# Side-chain changes in a minibinder against a Bacillaceae flavoprotein

The target was a flavoprotein from Bacillaceae, or possibly one domain of it: MSGFQEFLDEFLSSWRRSSIDELKSYISESYQAREVTSQSEVYDFHYEESIQGWEQAFHAFEKDGTVWVLEQVAVTPLRRNEMLAIIHASIKVDGEQSETGNVFFDTFRKGVQGNWKLVRSYIEAGVPIRNMSLLHNKAGND

The starting design was a 92-residue minibinder: MSLDEFVEEFLDYVEEVIKNVGDDYYMGRLNELRRYVDELKELGNSILIVVALISFHWDLVRDVDIPEDVVREMYAKLRDVEIEFLKEYRNQ

Predicted starting complex, target first:
């Protein structure tokens, strides 16, 4: 098991738990994100805006029976200390899968202490879920 | 339409955009991108193809003053590439 995969599992677990304190510990203060909506609107975020966005989403979801559905689609090295992960992110509300989700193209960089941090995200928002195809896993997930 | 066809359509459209604005630097970068994409096609590495297109497009839109409607069309074509990639990647 590679050290990056162990880190990515922890990163995704903190997101699934809606644990903002754990999640933000994995995000670089130099983080940059670009989100493109289904209407081709572009929103650029830096660290503070992104953390606030996650906080707002996590807080809003606490009371609505919302569960994160996160799928690691692919992982590939970009360069010696950088890894790219493609992540599907969607939700179930009261057991019902949302019609759309987001695709994150996340770049992680390994710091001098050997710790990984998220440094960049390109986010395709509002992608129809049937075209993204969460893992082929129909049993127990209806 | 196949992933390769969507990739080529995106690259062709971006080329026309760069020609219309007359940016020699980005034309050179596009020529390098096309060679890299050709290499990745031979290696079967569709993940890196998609990532390369995203990165190039991000830099282009950041650095070059492009009309908003053209920027939206480039994103629409890039989204087509991304969607087809994900469909093919799942089905392998």
């Amino acid at each position: 098991m590679s050290g990056f995969q162990e880190f990515l599992d922890e990163f995704l677990s903190s997101w699934r738990r809606s644990s903002i304190d754990e999640l933000k510990s994995y995000i670089s203060e130099s983080y940059q994100a670009r989100e493109v909506t289904s209407q081709s609107e572009v929103y650029d975020f830096h660290y503070e805006e992104s953390i606030q966005g996650w906080e707002q989403a996590f807080h809003a979801f606490e009371k609505d029976g919302t569960v994160w559905v996160l799928e690691q689609v692919a992982v590939t090295p970009l360069r010696r200390n950088e890894m790219l992960a493609i992540i599907h992110a969607s939700i179930k509300v009261d057991g019902e899968q949302s019609e759309t989700g987001n695709v994150f193209f996340d770049t992680f960089r390994k710091g001098v202490q050997g710790n990984w941090k998220l440094v960049r995200s390109y986010i395709e928002a509002g992608v129809p879920i049937r075209n993204m195809s969460l893992l082929h896993n129909k049993a127990g997930n209806d | 339409m196949s992933l390769d066809e969507f990739v080529e359509e995106f690259l062709d459209y971006v080329e026309e955009v760069i020609k219309n604005v007359g940016d020699d630097y980005y034309m050179g970068r596009l020529n390098e991108l096309r060679r890299y994409v050709d290499e990745l096609k031979e290696l079967g590495n569709s993940i890196l193809i998609v990532v390369a297109l995203i990165s190039f497009h991000w830099d282009l839109v950041r650095d070059v003053d492009i009309p908003e409607d053209v920027v939206r069309e480039m994103y629409a074509k890039l989204r087509d590439v991304e969607i087809e990639f994900l469909k093919e990647y799942r089905n392998q």

The site lay mostly on the target's strands, where hydrophobic residues such as L84, I86 and F105 were joined by Y122 and the charged R34, R120 and E124. The binder faced it with helices 3 and 4. All structures and binding effects here were predicted by computation, and none was measured experimentally. Each mutation was made in the current lead, the best binder so far, and judged against it.

Mutant 1. For V to L at position 50, predicted binding to the target was lower. This helix 3 residue rested against target F105 both before and after, so the contacts alone did not explain the drop. The longer leucine may have fitted the space less well.

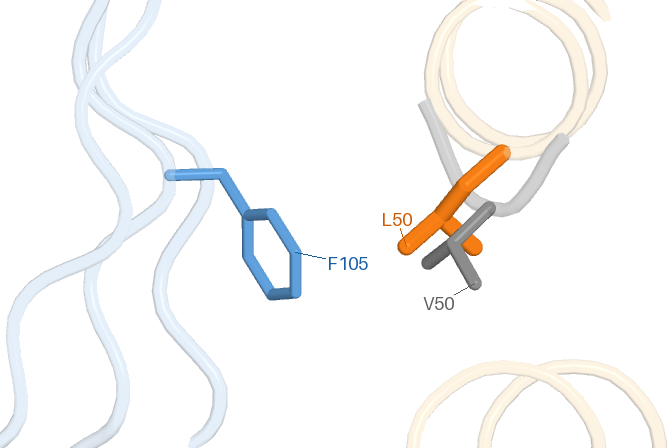
V to L at position 50 is shown with target F105, with the old side chain gray, the new one orange and the target blue. Dashes in these pictures mark polar contacts in a single prediction; the discussion ignores those that don't recur across predictions.

Mutant 2. Think of L to V at position 86 as a large downgrade to predicted binding. The leucine, on helix 4, only grazed target V73, H88, V103 and M132, yet with valine the binder could not be placed reliably. Those light contacts may have mattered collectively, or the beta-branched valine may have suited the helix poorly.

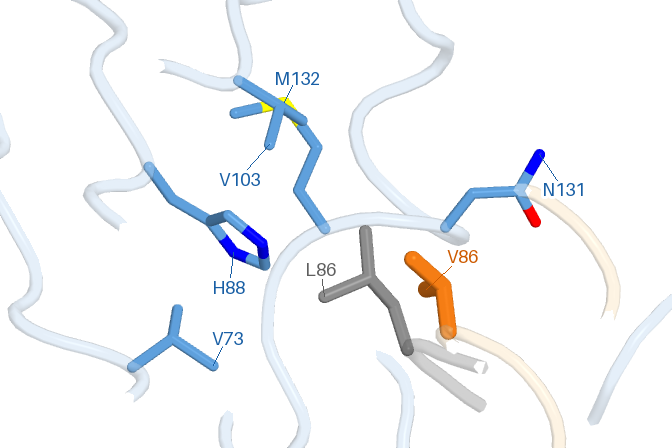
L to V at position 86 is shown among target V73, H88, V103 and M132.

Mutant 3. Computed affinity following I to R at position 47 turned out far lower. The isoleucine, on helix 3, had leaned on target T76, and arginine left no dependable binding arrangement. A long, charged side chain was probably hard to accommodate there.

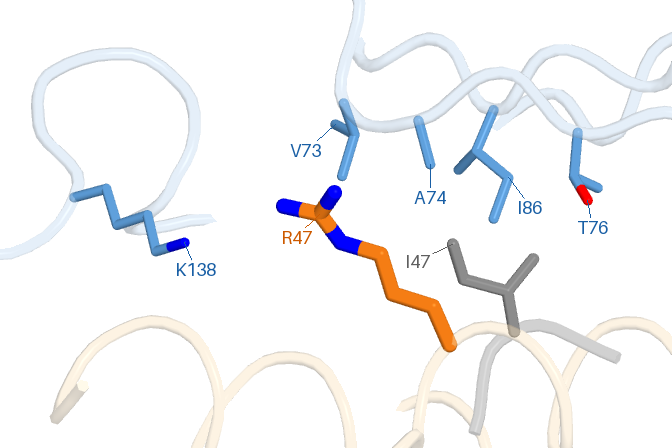
I to R at position 47 appears with target V73, A74, T76 and I86.

Mutant 4. For F to V at position 85, modelled binding was weaker. The helix 4 phenylalanine had pressed against target I86, whereas valine found no lasting partner, probably for lack of reach. Binder E82 gained a hydrogen bond to target Y122, but binder V50 left target F105, and binder R79 lost its bonds to the target backbone at V36 and A125.

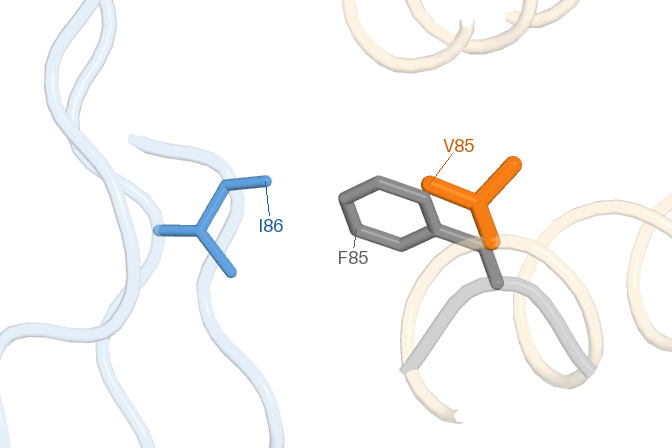
F to V at position 85 is drawn beside target I86.

Mutant 5. R to T at position 79 amounted to a downgrade in predicted binding. From helix 4, arginine had formed a salt bridge with target E124 and hydrogen bonds to the target backbone at V36, T37 and A125. Threonine touched and hydrogen-bonded only E124, suggesting that a short, neutral side chain could not sustain the network.

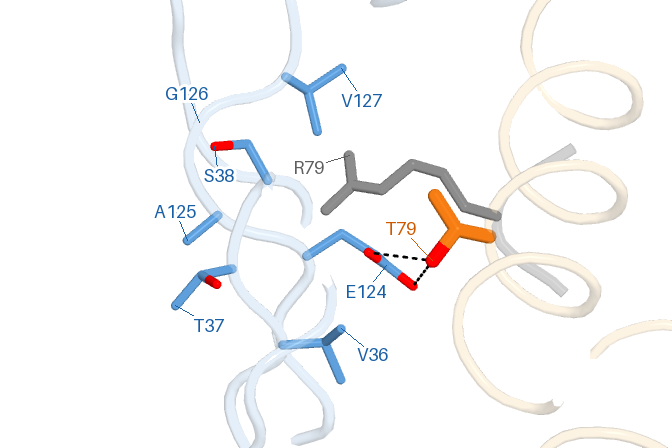
R to T at position 79 is shown with target V36, T37, E124 and A125.

Mutant 6. Expected affinity after Y to W at position 75 came out lower. The helix 4 tyrosine had hydrogen-bonded to target R34 while nestling against target V36, V42 and Y122. Tryptophan, bulkier and lacking the hydroxyl, kept only V42 and apparently fitted less well. Binder W58 also lost touch with target S121.

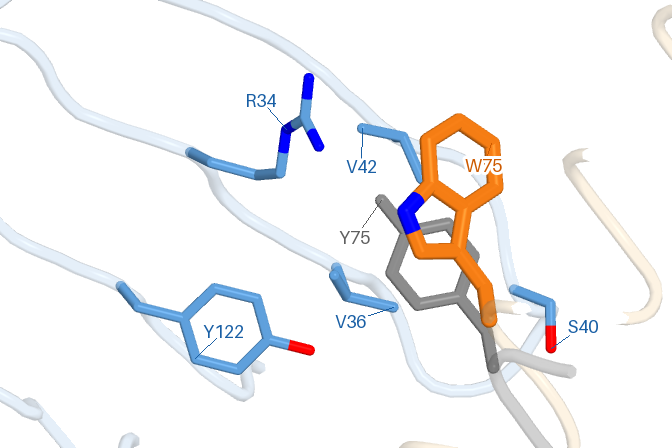
Y to W at position 75 appears among target R34, V36, V42 and Y122.

Mutant 7. For R to P at position 79, predicted binding was much lower, and no convincing complex emerged. Like threonine, proline lacked the charge and reach that had engaged target E124 and the nearby backbone. It probably also disturbed helix 4, since its backbone nitrogen cannot donate a hydrogen bond.

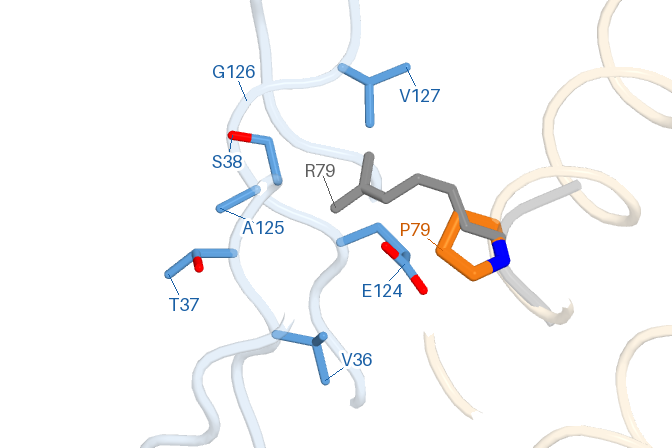
R to P at position 79 is overlaid on the earlier design's pose, with target V36, T37, E124 and A125.

Mutant 8. Think of I to S at position 54 as a severe downgrade to modelled binding. This helix 3 isoleucine had sat against the rings of target F105 and Y122, and with serine the binder's placement became uncertain. A small polar group presumably could not cover that aromatic surface.

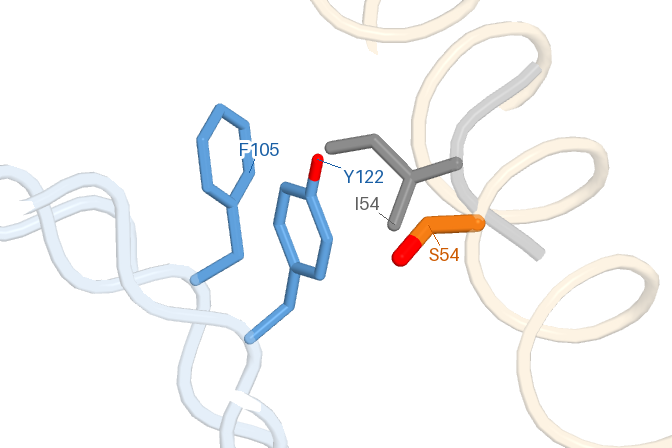
I to S at position 54 is drawn with target F105 and Y122.

Mutant 9. Predicted affinity following W to F at position 58 turned out lower. The helix 3 tryptophan had spanned target A33, R34, R120, S121 and Y122, while phenylalanine reached only R34 and R120. The breadth of the ring seemed to matter. The starting design was still the current lead.

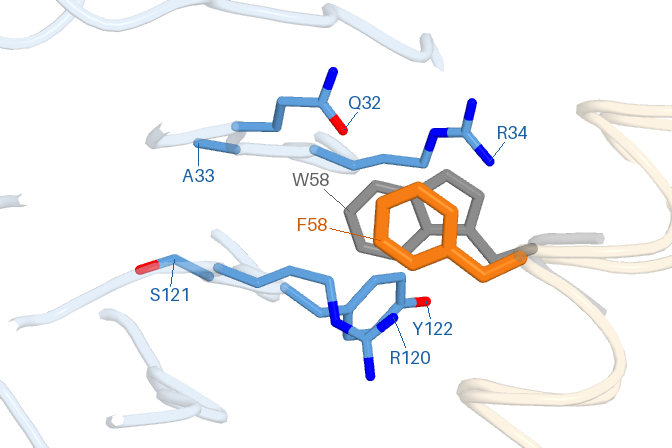
W to F at position 58 is shown with target A33, R34, R120, S121 and Y122.

Mutant 10. For S to D at position 55, computed binding was higher. Serine, on helix 3, had no stable contact, but aspartate formed a salt bridge with target R120. That charge pairing apparently outweighed the lost contact between binder W58 and target S121. This mutant became the current lead.

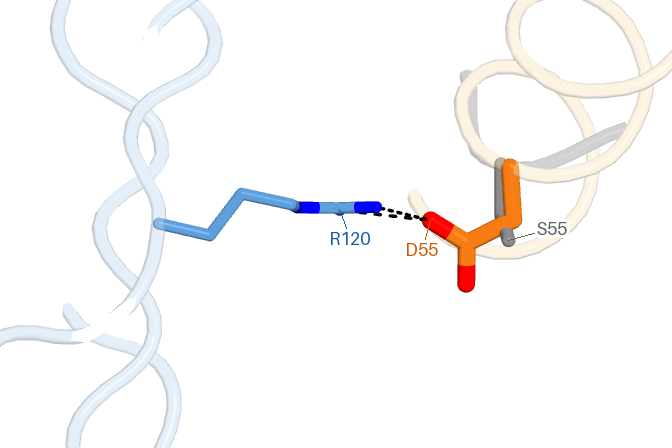
S to D at position 55 appears beside target R120.

Mutant 11. E to I at position 82 was a large upgrade to predicted binding. Both side chains reached from helix 4 to target F105 and E124, but glutamate had put its negative charge close to that of E124. Isoleucine probably relieved the repulsion and better suited the F105 ring. Binder R79 exchanged its bonds to the target backbone at V36 and T37 for one at G126, and binder I47 left target T76. The mutation joined D55 in the current lead.

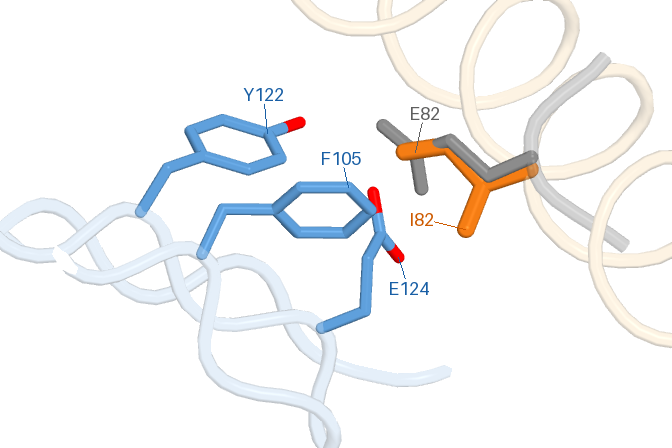
E to I at position 82 is shown with target F105, Y122 and E124.

Mutant 12. Modelled affinity after R to S at position 62 was essentially unchanged. The helix 3 arginine had no persistent partner, and serine merely brushed target R34. Binder I47 regained target T76 without evident benefit, and the mutation was not kept.

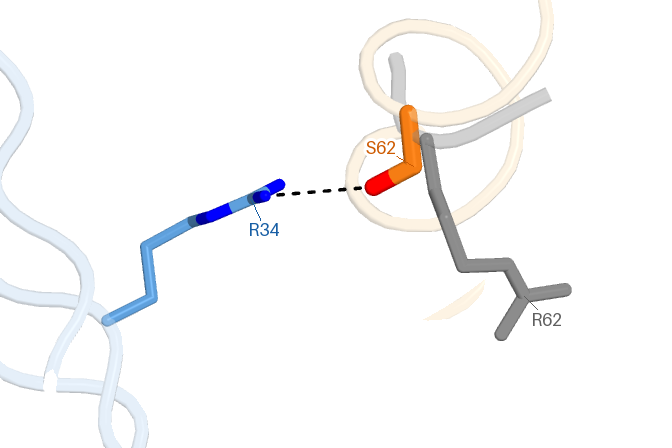
R to S at position 62 is drawn with target R34.

Mutant 13. For V to Y at position 50, predicted binding was lower. Tyrosine kept the contact with target F105 and even added a hydrogen bond to target E124. Together with the leucine result, this suggested limited room for anything larger than valine, which stayed.

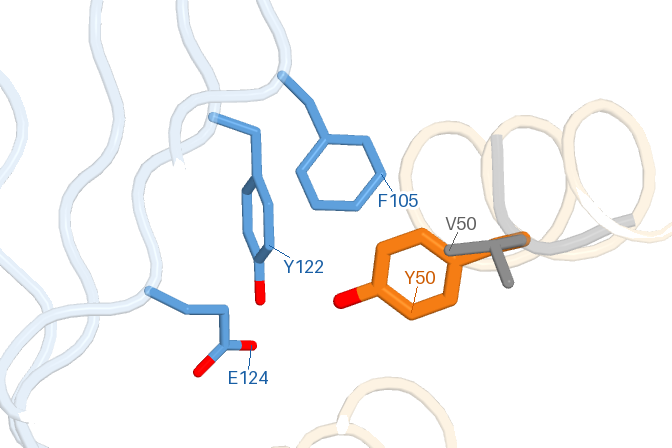
V to Y at position 50 appears with target F105, Y122 and E124.

Mutant 14. Think of R to P at position 90 as roughly neutral for computed binding. Arginine had lain against target S133 and L134. Proline retained L134, and binder K87 gained a backbone-to-backbone hydrogen bond with target N131. Proline was perhaps tolerated because helix 4 was nearly at its end, but it was not carried forward.

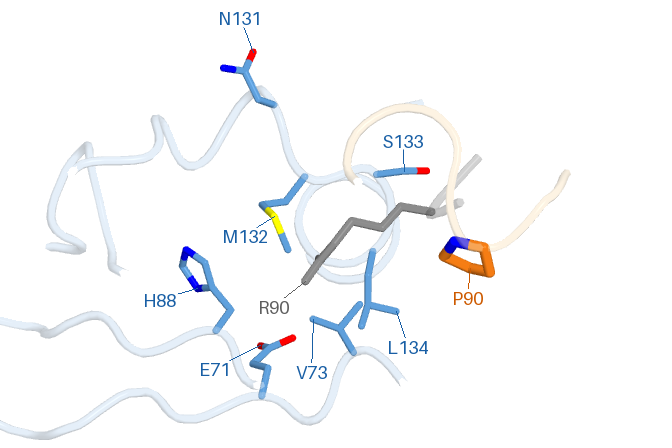
R to P at position 90 is shown with target N131, S133 and L134.

Mutant 15. Predicted affinity following H to L at position 57 turned out higher. Either residue, on helix 3, only skimmed target R34, so direct contacts did not explain the gain. Binder I82 shifted from target E124 to Y122, and leucine may have acted indirectly by settling the binder's helices. The current lead now carried D55, L57 and I82.

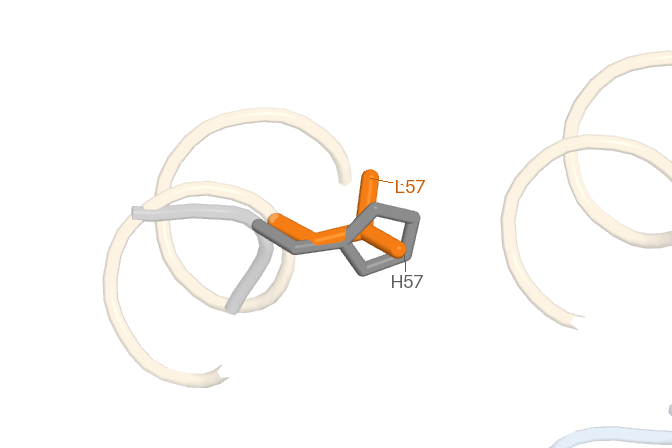
H to L at position 57 is shown with no target residue near enough to draw.

Mutant 16. For K to H at position 87, expected binding held about steady. The helix 4 lysine had made glancing contact with target N131, while histidine made none that lasted, and binder R90 lost target L134. These contacts seemed to contribute little, and lysine stayed.

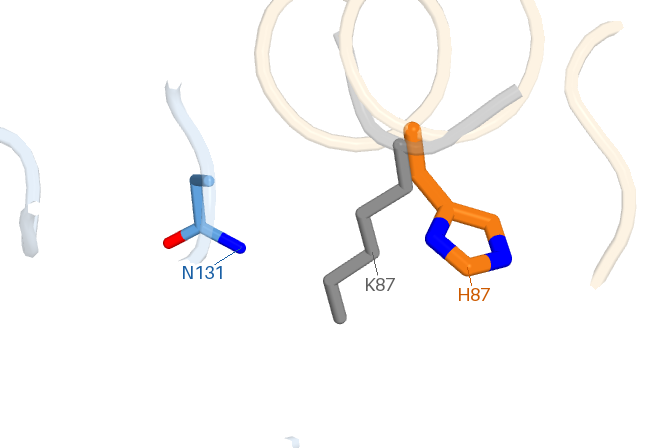
K to H at position 87 is drawn with target N131.

Mutant 17. A to R at position 76 was about neutral for predicted binding. Both versions of this helix 4 residue made a backbone hydrogen bond to target S40, which plausibly explained why the side chain made little difference. Alanine was retained.

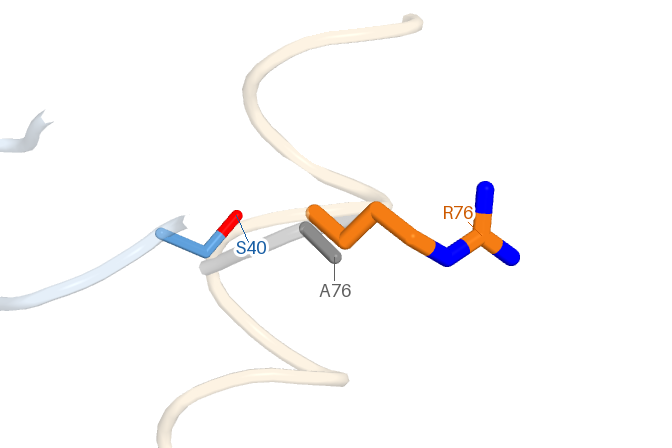
A to R at position 76 appears beside target S40.

The best design overall was mutant 15, which combined S to D at position 55, H to L at position 57 and E to I at position 82. It was predicted to bind far better than the start, through a confidently modelled interface.

Its sequence was: MSLDEFVEEFLDYVEEVIKNVGDDYYMGRLNELRRYVDELKELGNSILIVVALIDFLWDLVRDVDIPEDVVREMYAKLRDVIIEFLKEYRNQ

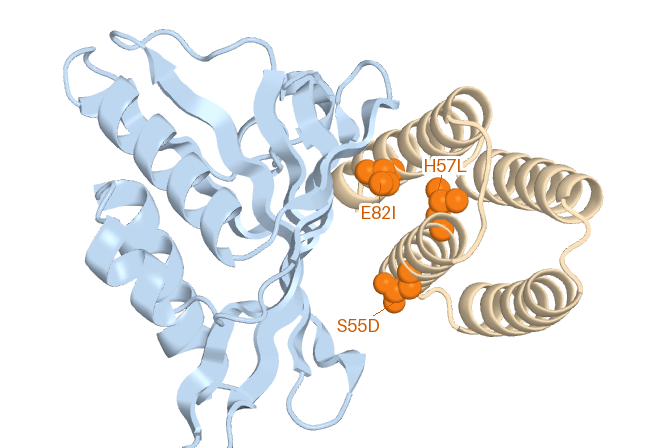
The whole final complex is shown with the target pale blue, the binder pale orange and the side chains that differ from the start as orange spheres.

Taken together, the predictions favored a binder with closely fitted hydrophobic side chains: V50, I54 and I82 against target F105, the last two also against Y122, with F85 on target I86 and L86 on target V103. They preferred the broad ring of binder W58 and the hydrogen-bonding Y75 around target R34 and Y122. Binder I47 and L57 were also favored, despite little direct contact in the final model. Charges did best when complementary, with binder D55 facing target R120 and binder R79 bridging target E124 and the neighboring backbone.

Binder positions 62, 76, 87 and 90 tolerated the one substitution tried at each. The predictions argued against a negative charge at 82, arginine at 47, threonine or proline at 79, extra bulk at 50 or 75, and smaller side chains at 54, 58, 85 or 86.